# Edits to a nanobody against a Bacteroidaceae glycosyltransferase family 2 protein

Target, possibly one domain of the protein: MNKKLVSIIMPVYQAEKFLCDTINSVLAQTYSNWELILVDDGSTDSSGEICDTYARKDNRIKVVHQLNAGQASARNSGMDLAKGDYIGFLDNDDFYYPDTVRILVIFLTILKIYT

Starting nanobody, numbered sequentially along the chain: QVQLVESGGGLVQPGGSLRLSCAASGSTFSVYTSGWYRQAPGKQRELVAHITSDGSTNYADSVKGRFTISRDNAKNTVYLQMNSLKPEDTAVYYCNELRWAADDYYSSAGIYEVSWGQGTQVTVSS

A model of the two together, with the target as the first chain:
């Protein structure tokens, strides 16, 4: 049985104050088969450096740097790279609880069996 | 199960036009994004165009001004109008959809399921 890949797309813009917490919440997930696509939308603070630092620590993390074009453009850039069977969007000032992704994947699996 | 069925491909001369359709045959539940991709022999699949549920569109540079993506929500069908076709546009064209798949009690952390069609051949040749 193949484990489903979840692509998490995070638009990043001027997020130096919260970005580490948000990325760490993805690293703390109990479901391990994810990829995190950080789309740095032309940040001028330390957000871009933070993205690059995390990508060096974990090969499931990918970074795109682009000229500022807005959240919708950043999401599109992430979707173009995403390889997952499921796609989630996570804002750079939010976070997941450790079981968030696992519960969603299990729920989707159970729902498909019973529908 | 959601099924995506592409149609409208075929053989056309350079400078001609084709209109591709992608019909969803299953659930009409929330579609977030619909897209067209293409794959030429020996090449990787590449984005052609996206349309989001709010009507916003995005195009690959190679097709801007020649192709138009649109959606008819009543028919649950996405179209790609392809004008001024070039031999370089020859490829199998695939549609995909991102559909809301699960509610998350955090609301902002929902997950979308990706579905792909089987493809339709477009050949531009004199």
């Amino acid at each position: 049985m193949n484990k489903k890949l979840v692509s998490i797309i995070m638009p990043v813009y001027q997020a130096e104050k919260f970005l580490c917490d948000t990325i760490n919440s993805v690293l703390a997930q109990t479901y391990s088969n994810w990829e995190l696509i950080l789309v740095d939308d032309g940040s001028t603070d330390s957000s871009g450096e933070i993205c690059d630092t995390y990508a060096r620590k974990d090969n499931r993390i990918k970074v795109v740097h682009q000229l500022n074009a807005g959240q919708a453009s950043a999401r599109n850039s992430g979707m173009d790279l995403a390889k997952g069977d499921y796609i989630g969007f996570l804002d750079n000032d939010d976070f997941y609880y450790p079981d968030t992704v696992r519960i969603l994947v299990i729920f989707l699996t159970i729902l498909k069996i019973y529908t | 199960q959601v099924q995506l069925v592409e149609s409208g491909g075929g053989l056309v001369q350079p400078g001609g036009s084709l209109r591709l359709s992608c019909a969803a045959s299953g659930s009409t539940f929330s579609v977030y994004t619909s897209g067209w991709y293409r794959q030429a022999p020996g090449k990787q699949r590449e984005l052609v165009a996206h349309i989001t549920s709010d009507g916003s569109t995005n195009y690959a540079d190679s097709v801007k001004g020649r192709f138009t993506i649109s959606r008819d929500n009543a028919k649950n069908t996405v179209y790609l109008q392809m004008n001024s076709l070039k031999p370089e546009d020859t490829a199998v064209y695939y549609c995909n959809e991102l559909r809301w798949a699960a509610d998350d009690y955090y609301s902002s952390a929902g997950i979308y399921e990706v579905s792909w069609g089987q493809g339709t051949q477009v050949t531009v040749s004199s």

All structures and binding effects here were computed rather than measured.

## E113K

With E113K, predicted binding regressed from the parent sequence, meaning the best design so far. The binder's E113, in CDR3, had packed against target Y86 and formed a salt bridge with target K112. Lysine probably replaced that attraction with repulsion, and the mutant had no reliable pose.

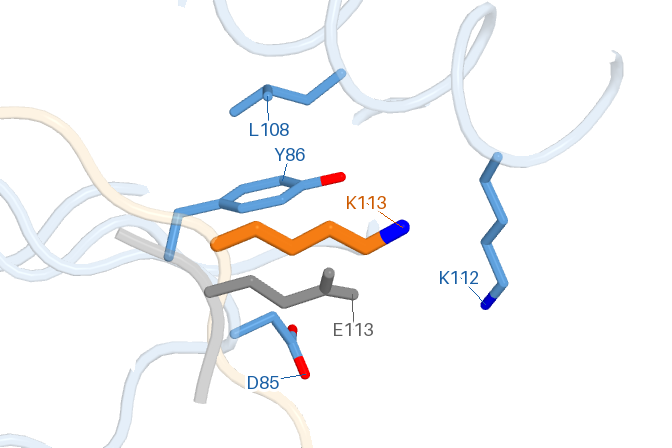
E113K near target Y86 and K112, with the old side chain gray, the new one orange and target residues blue. Only one of the repeated predictions is pictured each time, with dashes for its possible hydrogen bonds; the description keeps to bonds found in a majority of the models.

## Y32F+Y106N+E113R

Benchmarked against the parent sequence, this mutant ranked far lower for predicted binding. In CDR1, Y32 had hydrogen-bonded to target R75 and rested on target F89, while Y106 in CDR3 had met target Y97. The edits removed a hydroxyl, removed a ring and again reversed the charge at 113. No dependable pose emerged, and their effects could not be separated.

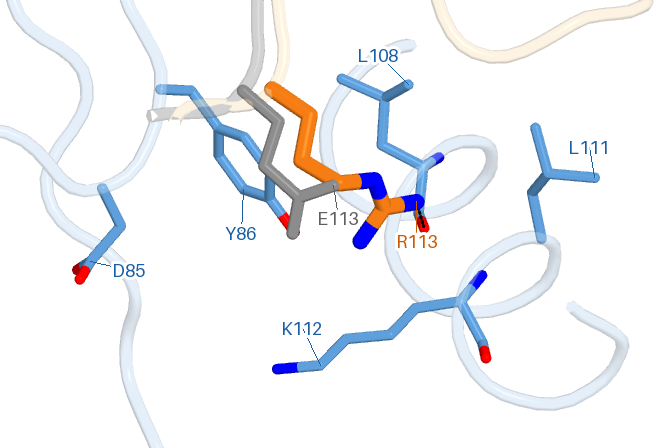
E113R near target Y86, L111 and K112.

## Y32I+E113R

Carrying Y32I+E113R, the binder was predicted to bind far worse than the parent sequence, and its placement was uncertain. Isoleucine could not supply Y32's hydrogen bond, and arginine put a positive charge where glutamate had paired with target K112. Charge repulsion would fit every mutant at 113, although only the lysine was tested alone.

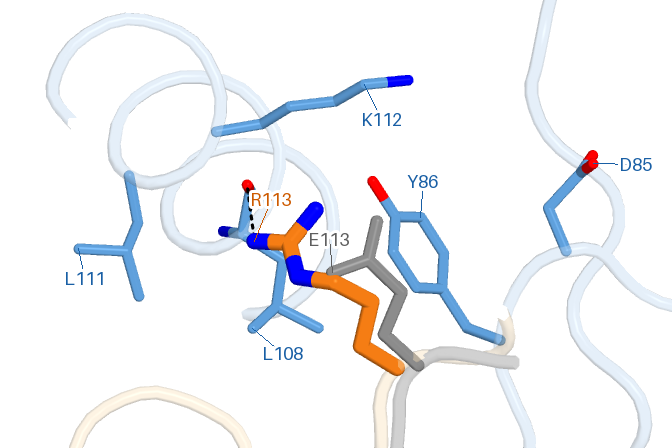
E113R beside target D85, Y86 and K112.

## I111F

Predicted affinity went up with I111F, which was carried forward. The isoleucine in CDR3 had touched target Y86 and L104, whereas phenylalanine reached target V6, G88, Y96 and L104. The larger, flat ring probably filled this hydrophobic space between strands and helix more completely, helped by the absence of a side chain on target G88.

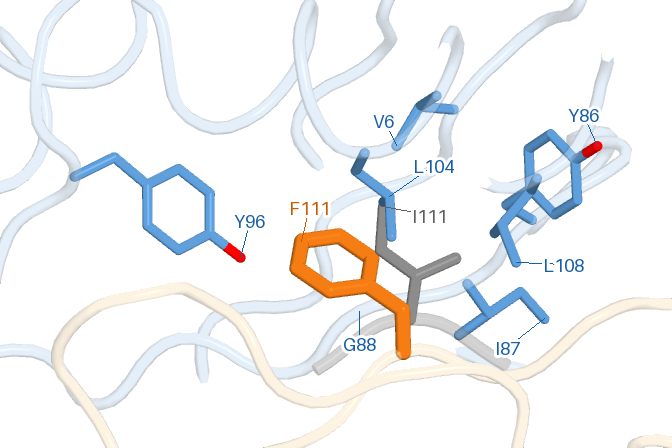
I111F among target V6, G88, Y96 and L104.

## Y112I

Y112I brought a large regression in predicted binding, leaving no credible pose. The binder's Y112 had bonded backbone to backbone with target strand residue I87 and laid its side chain against target F89. Isoleucine retains those backbone groups, so the loss suggested that the tyrosine side chain helped hold the pairing in place.

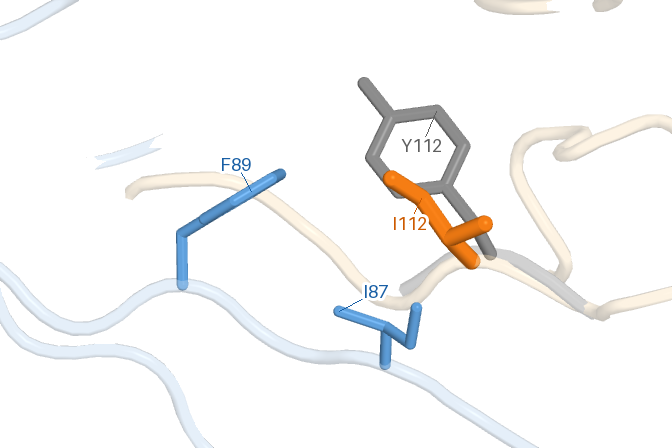
Y112I beside target I87 and F89.

## A109H

Set against the parent sequence, the A109H mutant ranked higher for predicted binding and replaced it. Alanine at this CDR3 position had only grazed target F89. Histidine, whose ring can both pack and donate a hydrogen bond, bonded to target loop residue D94 and lay against it and target Y96. Binder Y106 also gained a hydrogen bond to target D99, so the benefit may have been partly indirect.

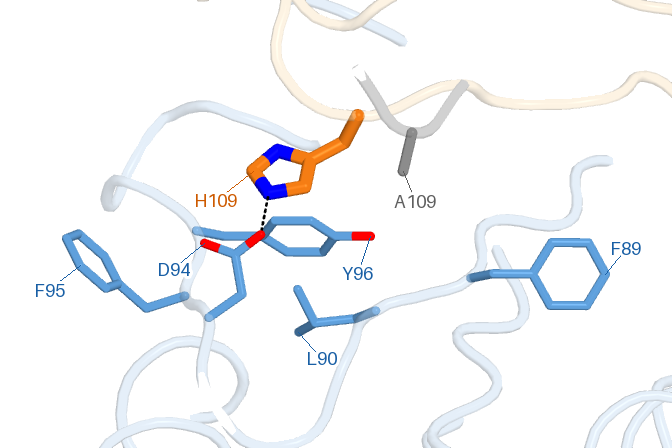
A109H near target F89, D94 and Y96.

## A101G+D104E

With A101G+D104E, the binder was expected to bind far worse, and no trustworthy pose was found. In CDR3, A101 had contacted target helix residue L108, and D104 had contacted target T100. Losing a methyl group may have loosened the first contact, or the longer acid may have fitted poorly at the second.

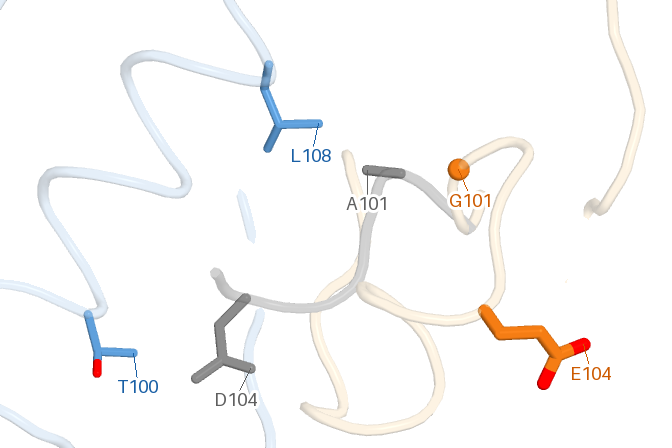
A101G+D104E with target L108 and T100.

## Y32M+F111I+Y112S

Predicted affinity fell sharply for this mutant, whose pose was unresolved. Binder Y32 and Y112 had both leaned on target F89, and F111 had filled the space beside target V6 and L104. Three aromatic rings disappeared together. The earlier single edits made both 111 and 112 plausible contributors.

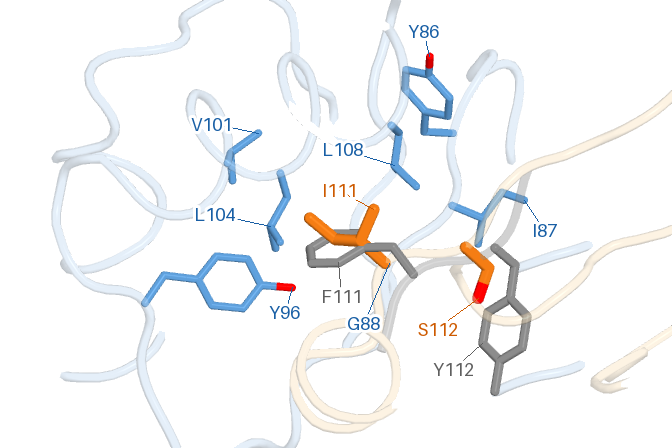
F111I+Y112S near target I87, G88 and L104.

## Y32A+F111W

Y32A+F111W was a step back from the parent sequence in predicted binding. Alanine lost Y32's contact with target F89. Tryptophan kept the phenylalanine's partners and added target I87, but binder D104 left target T100 and binder Y106 lost its bond to target D99. The bulkier ring may have displaced the loop, though Y32A could also have contributed.

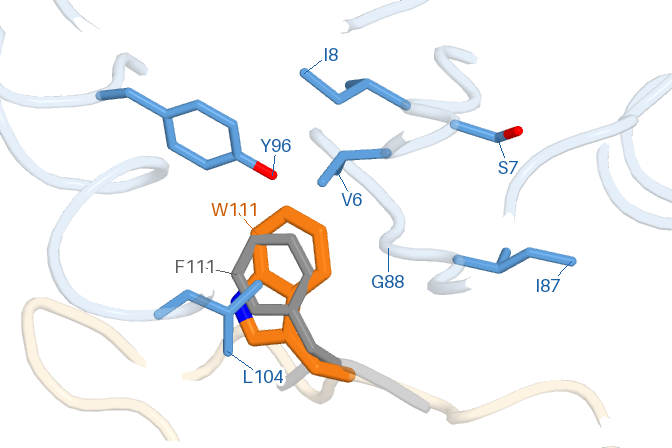
F111W among target V6, I87, G88, Y96 and L104.

## Y32T+N58D

Compared with the parent sequence, this mutant ranked higher for predicted binding, and both edits were kept. Threonine gave up the contact with target F89, showing that Y32 was dispensable here. In CDR2, N58 had only brushed target helix residue N76, while aspartate, a good acceptor for an amide, hydrogen-bonded to it.

The framework contacts also changed. Binder Y37 met target M79, Q44 met target L81, and R45 bonded to the backbone of target M79. Meanwhile, binder L47, L98 and D104 lost their packing on target D80, I87 and T100, respectively. Neither edit could be credited alone.

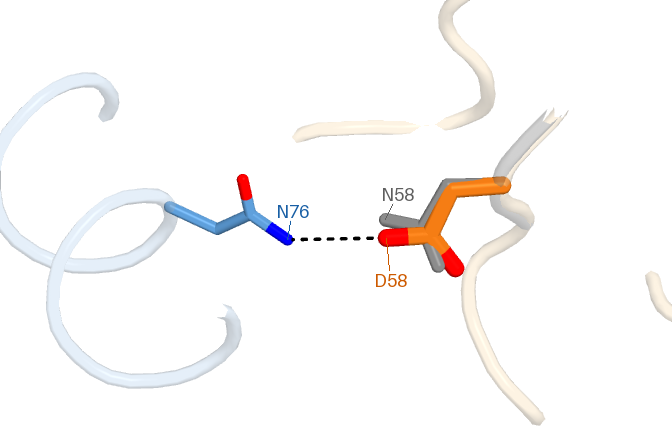
N58D beside target N76, with the old binder overlaid on the new pose.

## D58L+N96D+Y112I

Carrying these edits, the binder was predicted to bind far worse and could not be placed reliably. Leucine could not keep D58's hydrogen bond to target N76, and N96D put a charge at a CDR3 position that had skimmed hydrophobic target M79. Y112I had already caused a large predicted loss alone, so little could be inferred about the other two.

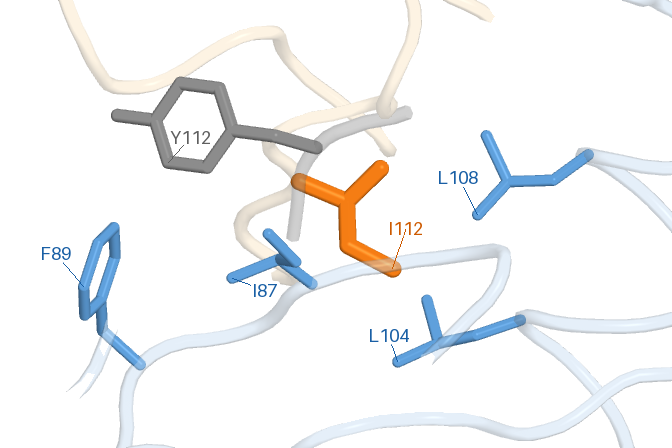
Y112I near target I87, F89 and L104.

## D54G+W100G+S108G

Predicted affinity rose with these three glycines, and the mutant became the parent sequence. None of the original residues, D54 in CDR2 or W100 and S108 in CDR3, had held a steady target contact. G54 still had none, G100 lightly touched target L108, and G108 grazed target F89, L90 and D91.

Elsewhere, binder F29 gained target K112 and T115, and binder A101 gained target F107. Binder Y106 left target I103, and F111 left target Y96 and T100. Glycine's small size and backbone freedom may have let the loops settle differently, but no edit was isolated.

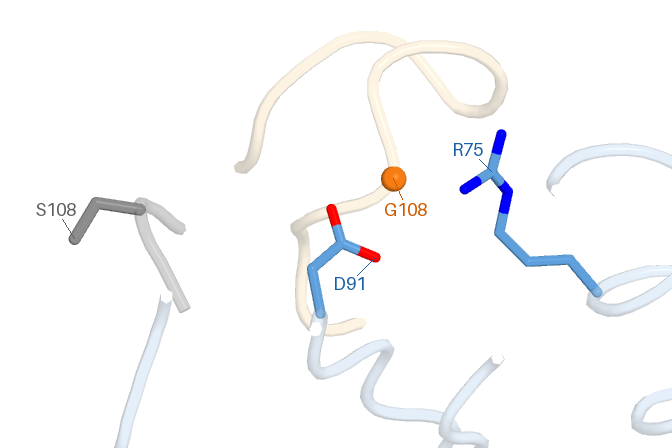
S108G near target R75 and D91, with the old binder overlaid on the new pose.

## T28K+F111P

T28K+F111P produced a large regression in predicted binding and shifted the pose. F111 had nestled among target V6, Y86, G88, L104, V105 and L108, whereas proline merely brushed target I87. In CDR1, lysine lost T28's faint contact with target T115, and binder A101 also left target F107. Proline lacks both aromatic bulk and a backbone NH, making it the likelier, though unproven, cause.

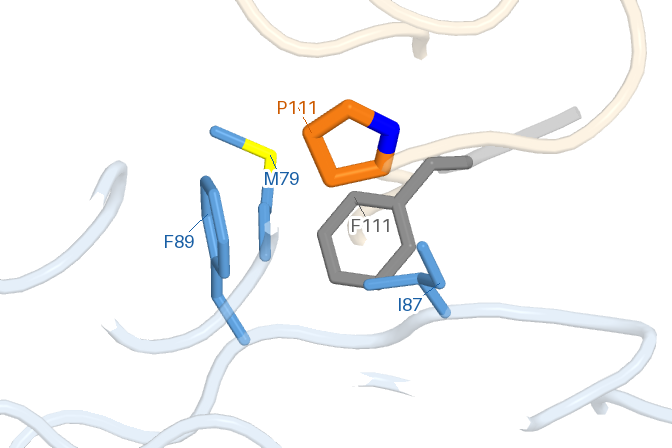
F111P near target M79, I87 and F89, with the old binder overlaid on the new pose.

## G100I

Against the parent sequence, the G100I mutant ranked far lower for predicted binding. Glycine had just reached target L108, while isoleucine made no lasting contact. Binder A101 moved from target F107 to L108, F111 traded target Y86 for Y96 and T100, and F29 lost target T115. This partly undid the rearrangement seen when W100 was replaced, suggesting that position 100 acted through loop shape.

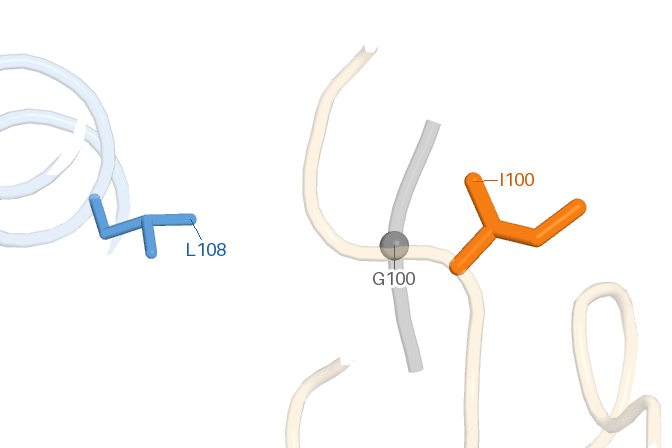
G100I near target L108.

## F111I

With F111I, the binder was expected to bind worse than the parent sequence. Isoleucine kept target Y86 and L104 and added V101, but lost V6, G88, V105 and L108. A new contact between binder L98 and target F89 evidently did not compensate. This reversal supported the earlier inference that phenylalanine filled the space better.

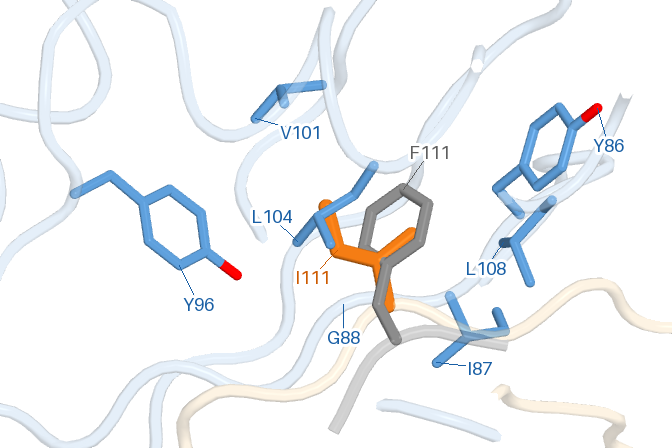
F111I among target Y86, V101, L104 and L108.

## T28D+Y105H+V114Y

Predicted affinity dropped steeply for this mutant. D28, like threonine, scarcely reached target T115, and H105 in CDR3 lost the tyrosine's packing on target F89. Y114 kept valine's backbone pairing with target D85 and its contact with target I87, adding packing on target M79 and A82 and a bond to the M79 backbone.

Binder L98 gained target I87 and F89, but Y37 moved from target M79 to D80, Q44 lost its bond to target D80, and F29 left target T115. The larger residue at 114 may have crowded the framework, though the lost packing at 105 could also have mattered.

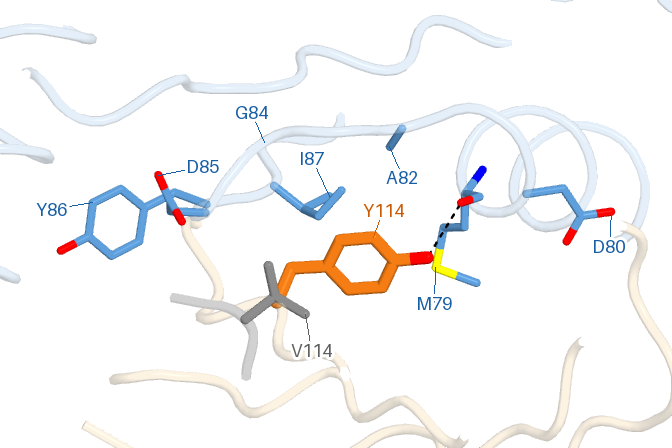
V114Y near target M79, A82, D85 and I87.

## The best design

The best design carried Y32T+D54G+N58D+W100G+S108G+A109H+I111F. It ranked far above the start for predicted binding, with a confidently modelled interface.

Final sequence: QVQLVESGGGLVQPGGSLRLSCAASGSTFSVTTSGWYRQAPGKQRELVAHITSGGSTDYADSVKGRFTISRDNAKNTVYLQMNSLKPEDTAVYYCNELRGAADDYYSGHGFYEVSWGQGTQVTVSS

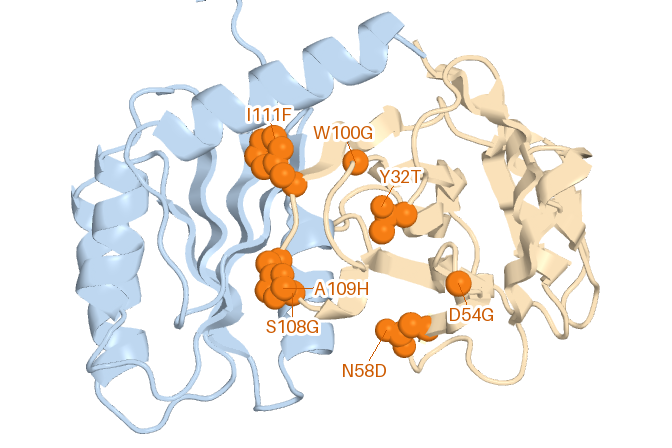
The final complex, with the target pale blue, the binder pale orange and side chains that differ from the start as orange spheres.

## What this target wants from a binder

The predictions favored a CDR3 running along the target's strand, with binder G110, Y112 and V114 pairing through their backbones with target F89, I87 and D85. Along it, they favored phenylalanine at 111 for the hydrophobic pocket, tyrosine at 112 against target F89, and glutamate at 113 opposite target K112. Glycine was preferred at 100. Histidine at 109 was favored when introduced, although its contacts were not among those of the final interface.

Around this core, binder Y37, Q44, R45 and L47 engaged the target from N76 to A82, and D58 supplied an acceptor for N76. Binder F29, A101 and Y105 provided packing on target K112 and T115, F107, and F89, respectively, although these positions were never edited alone.

The clearest things to avoid, according to the predictions, were a positive charge at binder position 113, loss of the ring at 111 or 112, and a bulky residue at 100.